Designing a nanobody against a DUF7455 domain-containing protein

The target is a DUF7455 domain-containing protein from Actinomycetes: MTTTASPDLTASALTAADRCDACGAQGYVRVLMDAGELIFCAHHARKHAETIDRVATHVHDETSKLYEPESAEA

The starting nanobody binder, numbered sequentially along its chain: QVQLQESGGGLVQTGGSLRLSCKASGRTSSILDVAWSRQAPGKQREFVASIDMGDGTTYYSGSVKGRFTVSRDNAKETVYLQMNDLKPEDSAVYYCAALGGLSYSDYSGILAYWGRGTQVTVSS

Structure prediction before any mutation:
Amino acid sequence: MTTTASPDLTASALTAADRCDACGAQGYVRVLMDAGELIFCAHHARKHAETIDRVATHVHDETSKLYEPESAEA
Amino acid sequence: QVQLQESGGGLVQTGGSLRLSCKASGRTSSILDVAWSRQAPGKQREFVASIDMGDGTTYYSGSVKGRFTVSRDNAKETVYLQMNDLKPEDSAVYYCAALGGLSYSDYSGILAYWGRGTQVTVSS
Repeated sequence: MTTTASPDLTASALTAADRCDACGAQGYVRVLMDAGELIFCAHHARKHAETIDRVATHVHDETSKLYEPESAEA
Repeated sequence: QVQLQESGGGLVQTGGSLRLSCKASGRTSSILDVAWSRQAPGKQREFVASIDMGDGTTYYSGSVKGRFTVSRDNAKETVYLQMNDLKPEDSAVYYCAALGGLSYSDYSGILAYWGRGTQVTVSS
């Protein structure tokens, strides 16, 4: 496996153990970069959106889960 | 660019206290969040505490809430982590990270700036 392949979204799935690097809340966005990865909650992903767009090699975004009534979180 | 330097680590007895500092220099006005994380040998890095550099909102992991306090100086150049009631499980290398804001012309390729870490060892 080379390091150039885009990650499989199911292989990158986020769980409750994945915590936002800015606040420790549940992570909903995984940002892959050459230097490594960061995980953000929806709030901090939005706060940093423009920088993420410039630096990420891949963004795995599960924020659609916040549309679901029983599982919606801020 | 932003440079970070952690300090204040050391050896301390159970129940003791330490204050860590994270001094940021360079283009610090672009920093939106400063976060402390820690990593013990053989373990994954974990979030400890953070502060929003705009409005001062603070966050804590459950394992440190009530014992640790994050704060900043008036010039927003230094962020502190006051660690009280230290326990052996708090032993780790502590890192600060600055999460950047917008700088289209100068901010290519860097979302986060990481410090080099400072060792905290809590003896029983």

All structures and effects on binding described here come from computation, not experiment.

Mutant 1. What do G100D, L102V and G109S do to the binder's CDR3 loop? Gly100 grazes target His48 and Thr51, Gly109 grazes target Val55, and Leu102 makes no lasting contact. Prediction: the combination is expected to reduce affinity sharply. No reliable binding pose emerges, so contacts cannot explain the loss, though replacing glycines may restrict the loop's shape.

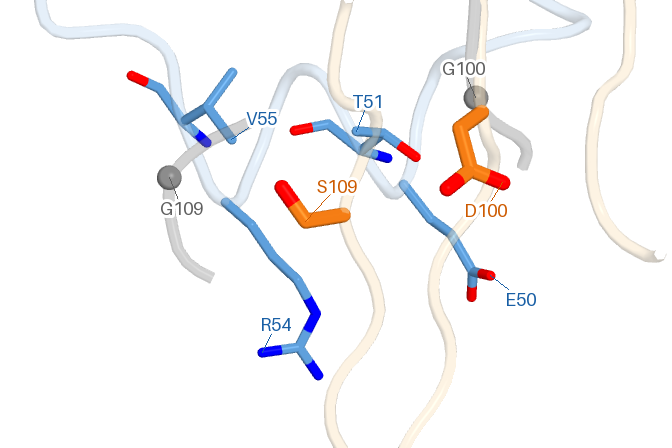
G109S and G100D overlaid near target Glu50, Thr51, Arg54 and Val55, with old side chains gray, new ones orange and target residues blue. Throughout, dashed lines are the polar contacts of just the one model drawn; the discussion ignores those that don't recur across predictions.

Mutant 2. How does CDR3 respond to G101D, Y104L and L111S? Gly101's backbone hydrogen-bonds to target Thr51, and Tyr104 hydrogen-bonds to target Glu50 while resting against it and Arg54. Leu111 nestles among target Met33, Leu38, Phe40, His48 and Thr51. Prediction: these swaps are predicted to be harmful. The pose shifts, those contacts largely vanish, and binder Leu32 loses its backbone bond to target Lys47. Putting small, polar serine in a mostly hydrophobic patch is one plausible cause.

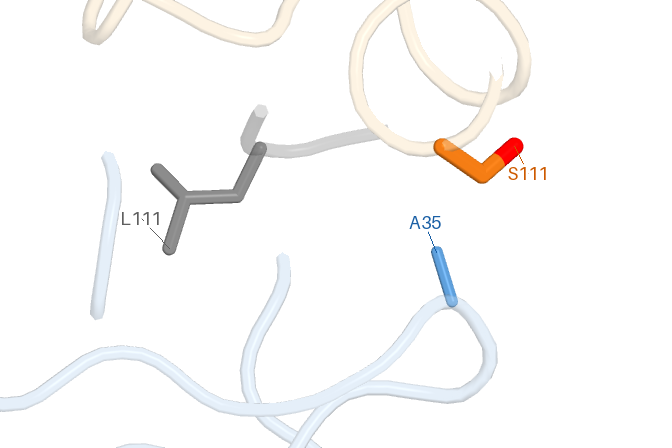
L111S overlaid beside target Ala35.

Mutant 3. What follows from D33H in CDR1, with L102R and Y104D in CDR3? Asp33 forms a salt bridge with target Lys47 and a hydrogen bond with His48. Tyr104 meets target Glu50 and Arg54, while Leu102 has no regular partner. Prediction: a large drop in affinity is expected. The binder has no dependable placement. Histidine lacks the negative charge that suits Lys47, which may contribute.

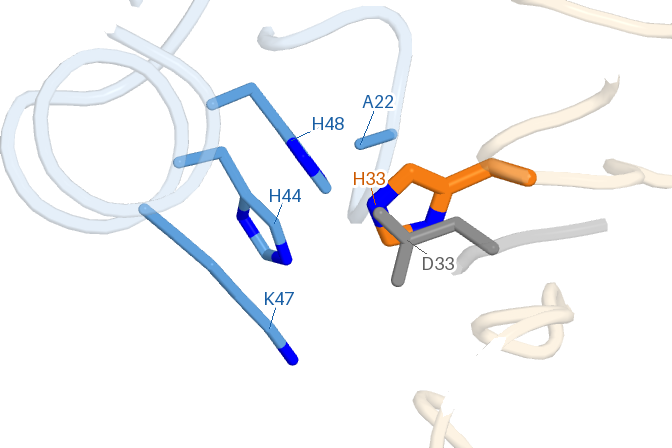
D33H with target Ala22, His44, Lys47 and His48.

Mutant 4. What about Y59Q in CDR2, together with Y104W? Tyr59 lies against target Cys23 and His44, and Tyr104 against target Glu50 and Arg54. Prediction: the pair is predicted to be harmful. The pose becomes uncertain. Glutamine may cover the target less well than a flat ring, but the swaps cannot be judged separately.

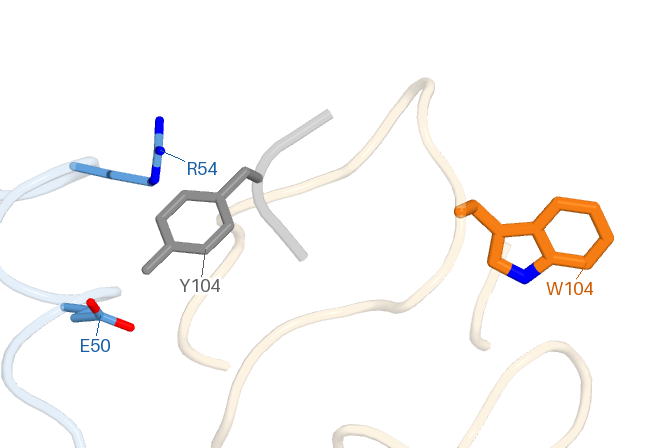
Y104W overlaid near target Glu50 and Arg54.

Mutant 5. How does D33H fare alongside L102S? Asp33 engages target Lys47 and His48, and Leu102 holds nothing steadily. Prediction: this mutant is predicted to be very harmful. Again no trustworthy pose appears. D33H is shared with mutant 3, which points toward the lost aspartate, although both mutants also replace Leu102.

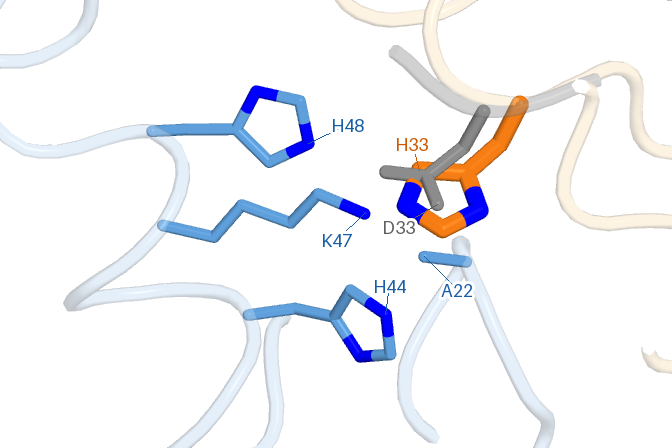
D33H among target Ala22, His44, Lys47 and His48.

Mutant 6. What happens with D33L and G109Y? Asp33 pairs with target Lys47 and His48, while Gly109 only brushes target Val55. Prediction: together they are expected to reduce affinity greatly. The model cannot place the binder with confidence. Leucine is close to aspartate in size, but its side chain can form neither a salt bridge nor a hydrogen bond, a likely handicap here.

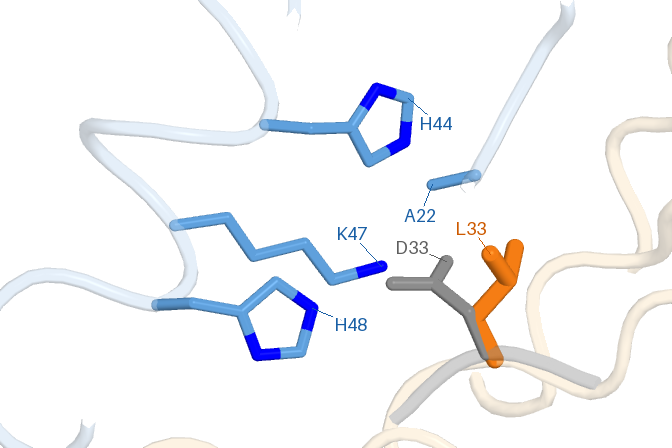
D33L overlaid near target Ala22, His44, Lys47 and His48.

Mutant 7. Where do Y59L and L102D take the design? Tyr59 covers target Cys23 and His44, and Leu102 lacks a steady contact. Prediction: they are predicted to be strongly harmful. No convincing pose remains. The missing ring or the added charge could be responsible.

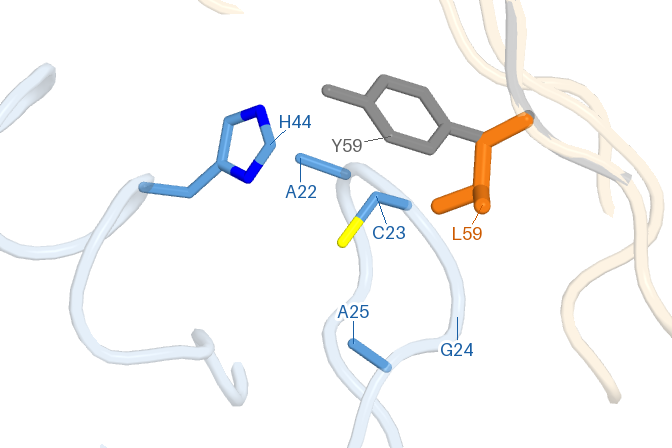
Y59L overlaid near target Ala22, Cys23, Gly24, Ala25 and His44.

Mutant 8. And if L102D comes with Y59I? The swaps again replace the ring on target Cys23 and His44 and the unengaged Leu102. Prediction: affinity is expected to fall, though less than with Y59L. Ile59 keeps Cys23 but misses His44, perhaps for lack of reach. Asp102 lies against target Glu50, a potentially repulsive pairing, and binder Tyr104 stops packing against target Glu50 and Arg54.

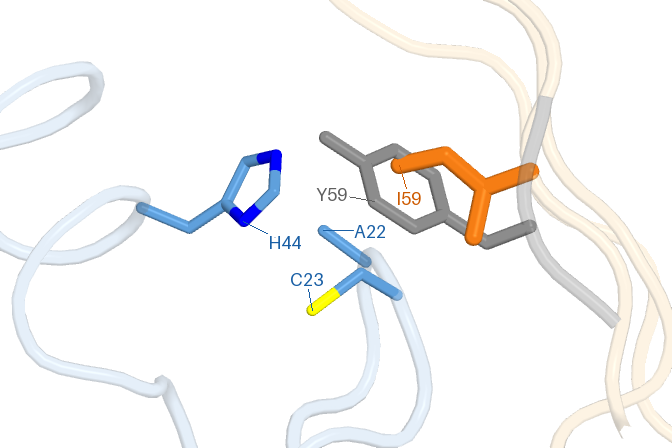
Y59I with target Ala22, Cys23 and His44.

Mutant 9. What is the effect of Y104D and I110E in CDR3? Tyr104 contacts target Glu50 and Arg54, while Ile110 skims target Thr51 and Val55. Prediction: the pair is predicted to be harmless but no gain, so the starting design remains the running best. Asp104 has no stable partner, and Glu110 only grazes target Ala35 and Val55. Tyr104's contacts seem dispensable, unless the other swap compensates.

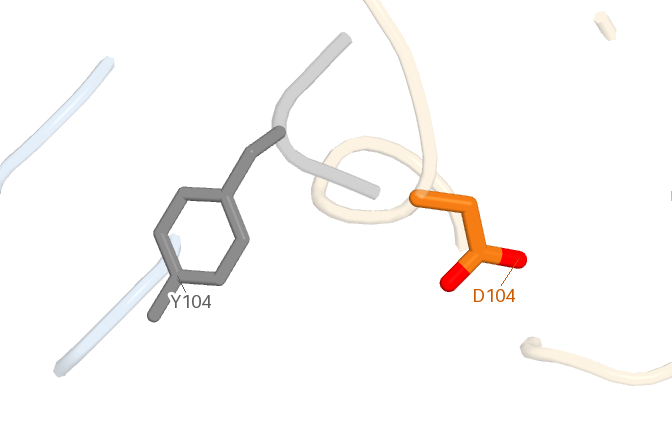
Y104D overlaid, with no target residue close enough to draw.

Mutant 10. What comes of D52V in CDR2, combined with G100R? Asp52 makes its own salt bridge to target Lys47, and Gly100 lightly touches target His48 and Thr51. Prediction: the swaps are expected to reduce affinity severely. The pose is unresolved. Valine cannot balance the lysine's charge, and arginine may crowd the interface.

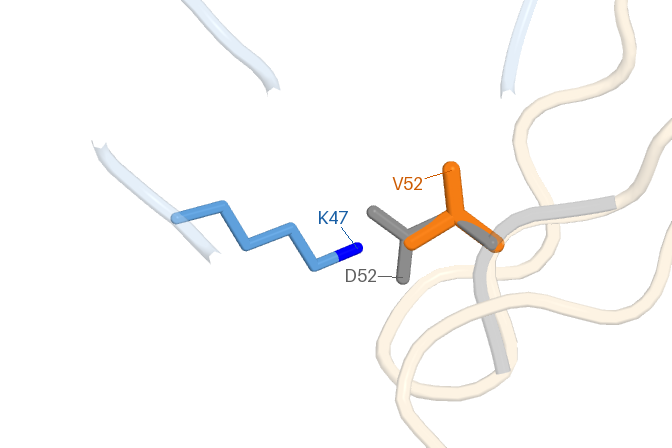
D52V overlaid beside target Lys47.

Mutant 11. What do D33Y and G101N bring? Asp33 bonds to target Lys47 and His48, and Gly101's backbone to target Thr51. Prediction: this mutant is predicted to be highly harmful. It has no reliable pose. Histidine, leucine and tyrosine at binder position 33 all accompany large predicted losses, suggesting a need for the acid, although none is tested alone.

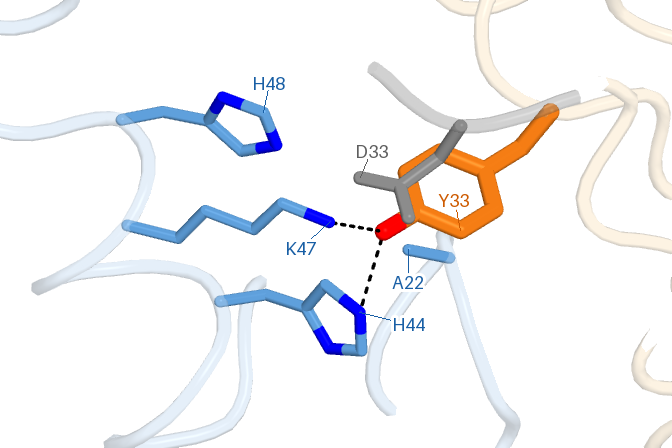
D33Y with target Ala22, His44, Lys47 and His48.

Mutant 12. How does the binder respond to G100Y and Y104W? Gly100 skims target His48 and Thr51, and Tyr104 leans on target Glu50 and Arg54. Prediction: reduced affinity is expected. Tyr100 touches no more than glycine does, and Trp104 finds no lasting partner. Binder Leu102 gains packing and a backbone bond with target Thr51, so the loop may be rearranging around bulk that adds little.

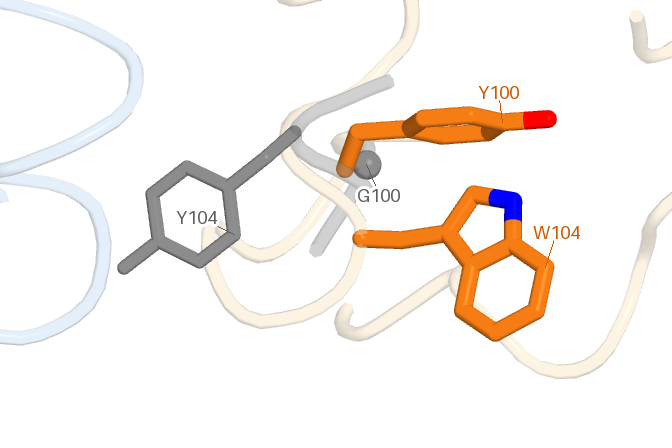
Y104W and G100Y overlaid, with no target residue close enough to draw.

Mutant 13. What changes with L99F and Y107E in CDR3? Leu99 rests on target Ala22, and Tyr107 on target Thr51. Prediction: the pair is predicted to be helpful, and it becomes the running best. Phe99 keeps Ala22 and also reaches target Asp21, Leu38 and Phe40. Glu107 makes no steady contact, and binder Tyr104 no longer packs against target Glu50. The larger ring probably fills hydrophobic space, though its effect is not isolated.

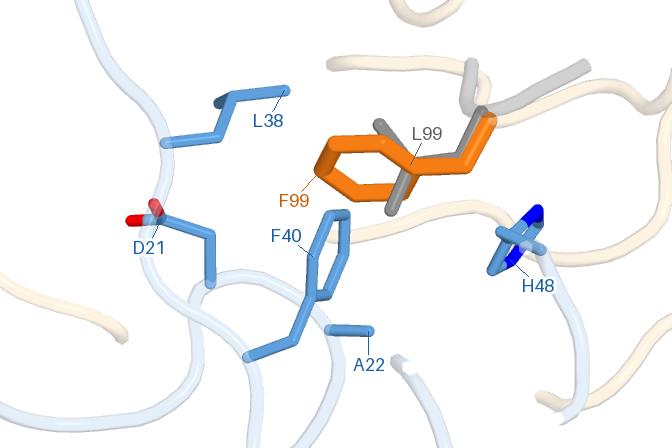
L99F with target Asp21, Ala22, Leu38, Phe40 and His48.

Mutant 14. How do D52H and G109Y affect this running best? Asp52 pairs with target Lys47, and Gly109 brushes target Val55. Prediction: they are expected to reduce affinity substantially. Tyr109 lies against target Thr51 and Arg54 and hydrogen-bonds to the latter, but His52 loses the salt bridge. Binder Leu32 and Asp33 also lose their hydrogen bonds to target Lys47 and His48. The new contacts apparently cannot repay the damage around the lysine.

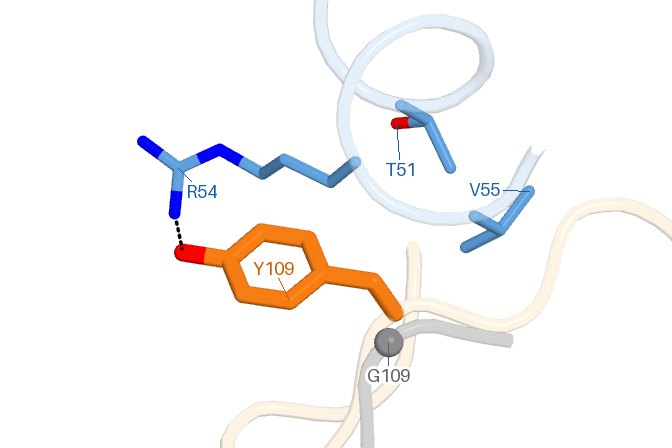
G109Y with target Thr51, Arg54 and Val55.

Mutant 15. What about G100A and Y104P? In the running best, Gly100's backbone hydrogen-bonds to target Thr51, and Tyr104 no longer holds the target steadily. Prediction: these swaps are expected to enhance affinity, and both are carried forward. Ala100 keeps the bond, Pro104 stays unengaged, and binder Phe99 loses target Phe40. Contacts do not explain the gain, but alanine and proline may steady the loop by limiting backbone freedom.

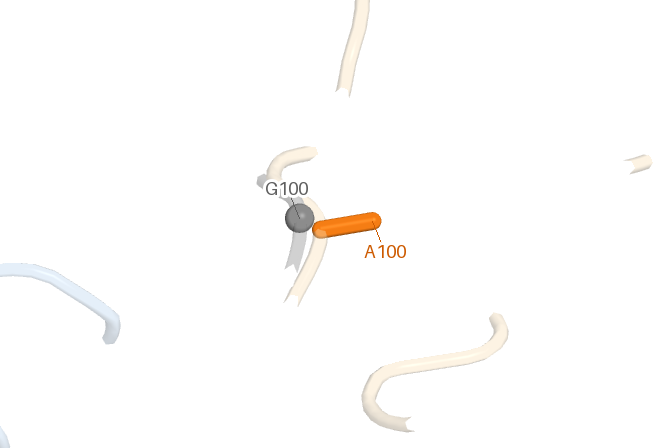
G100A, with no target residue close enough to draw.

Mutant 16. What do S103G, S105D and I110K do in CDR3? Neither serine has a lasting contact, and Ile110 grazes target Thr51 and Val55. Prediction: the set is predicted to be helpful, giving a new running best. The backbones of binder Gly103 and Asp106 now hydrogen-bond to target Arg54, while Asp105 and Lys110 have no steady partners. Glycine may let the loop turn toward the arginine, but the credit belongs to the set.

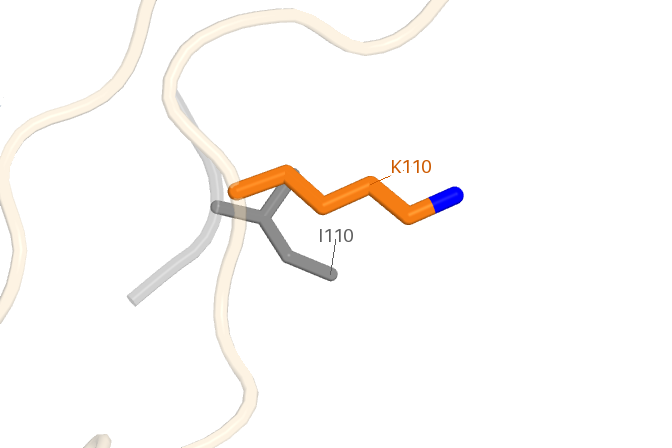
I110K, with no target residue close enough to draw.

Mutant 17. What results from G101E and L111F? Gly101 now only skims target Thr51, and Leu111 sits among target Met33, Leu38, Phe40, His48 and Thr51. Prediction: the swaps are predicted to be harmful. Glu101 still only skims Thr51. Phe111 keeps leucine's partners and adds target Ile52 and Val55, while binder Phe99 regains target Phe40 and binder Leu102 reaches Val55. These extra contacts leave the loss unexplained, though crowding or the loss of glycine's flexibility could contribute.

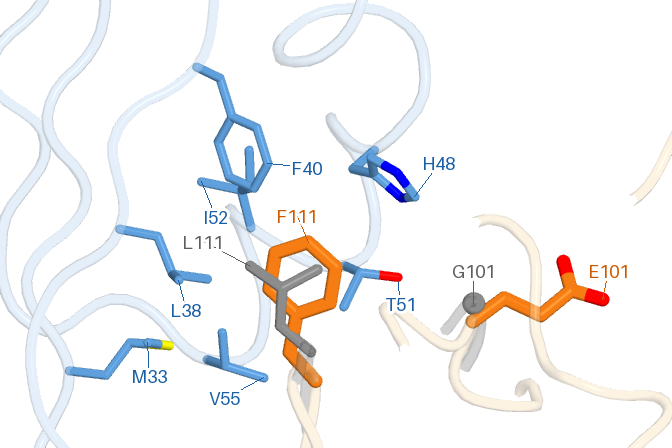
L111F and G101E with target Met33, Leu38, Phe40, His48, Thr51, Ile52 and Val55.

The overall best is mutant 16, which carries L99F, G100A, S103G, Y104P, S105D, Y107E and I110K. It has a confidently modelled interface and is predicted to bind far better than the start: QVQLQESGGGLVQTGGSLRLSCKASGRTSSILDVAWSRQAPGKQREFVASIDMGDGTTYYSGSVKGRFTVSRDNAKETVYLQMNDLKPEDSAVYYCAAFAGLGPDDESGKLAYWGRGTQVTVSS

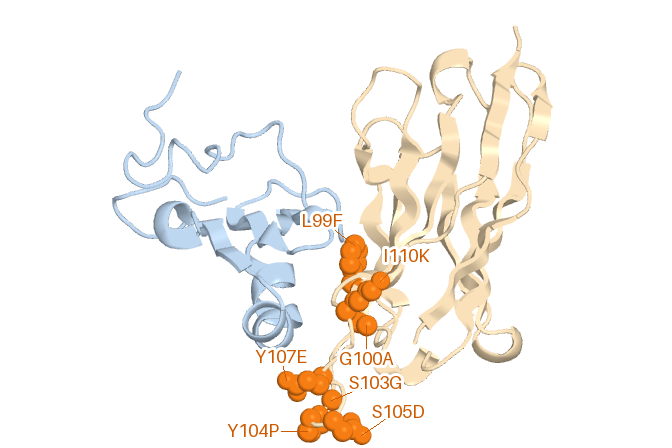
The final complex, with the target pale blue, the binder pale orange and side chains that differ from the start as orange spheres.

What does this target want from a binder? The predictions favor acids at binder positions 33 and 52 to pair with target Lys47, with Asp33 also bonding to His48 and the Leu32 backbone to Lys47. Along the target loop from Asp21 to Gly24, the favored design keeps binder Arg45 for a salt bridge, Ser50 for a hydrogen bond, and aromatic Phe47 and Tyr59 for packing. Of these, only Tyr59 is ever varied.

In CDR3, the predictions favor phenylalanine at 99, leucine at 111 against the hydrophobic patch, and a small residue at 100. They also favor a loop shape that offers the backbone of binder Leu102 to target Thr51, and those of Gly103 and Asp106 to target Arg54. They disfavor removing either acid beside Lys47, replacing the ring at 59, or adding bulky or charged side chains at 100 and 101. Because every swap comes with others, these preferences remain inferences from combinations.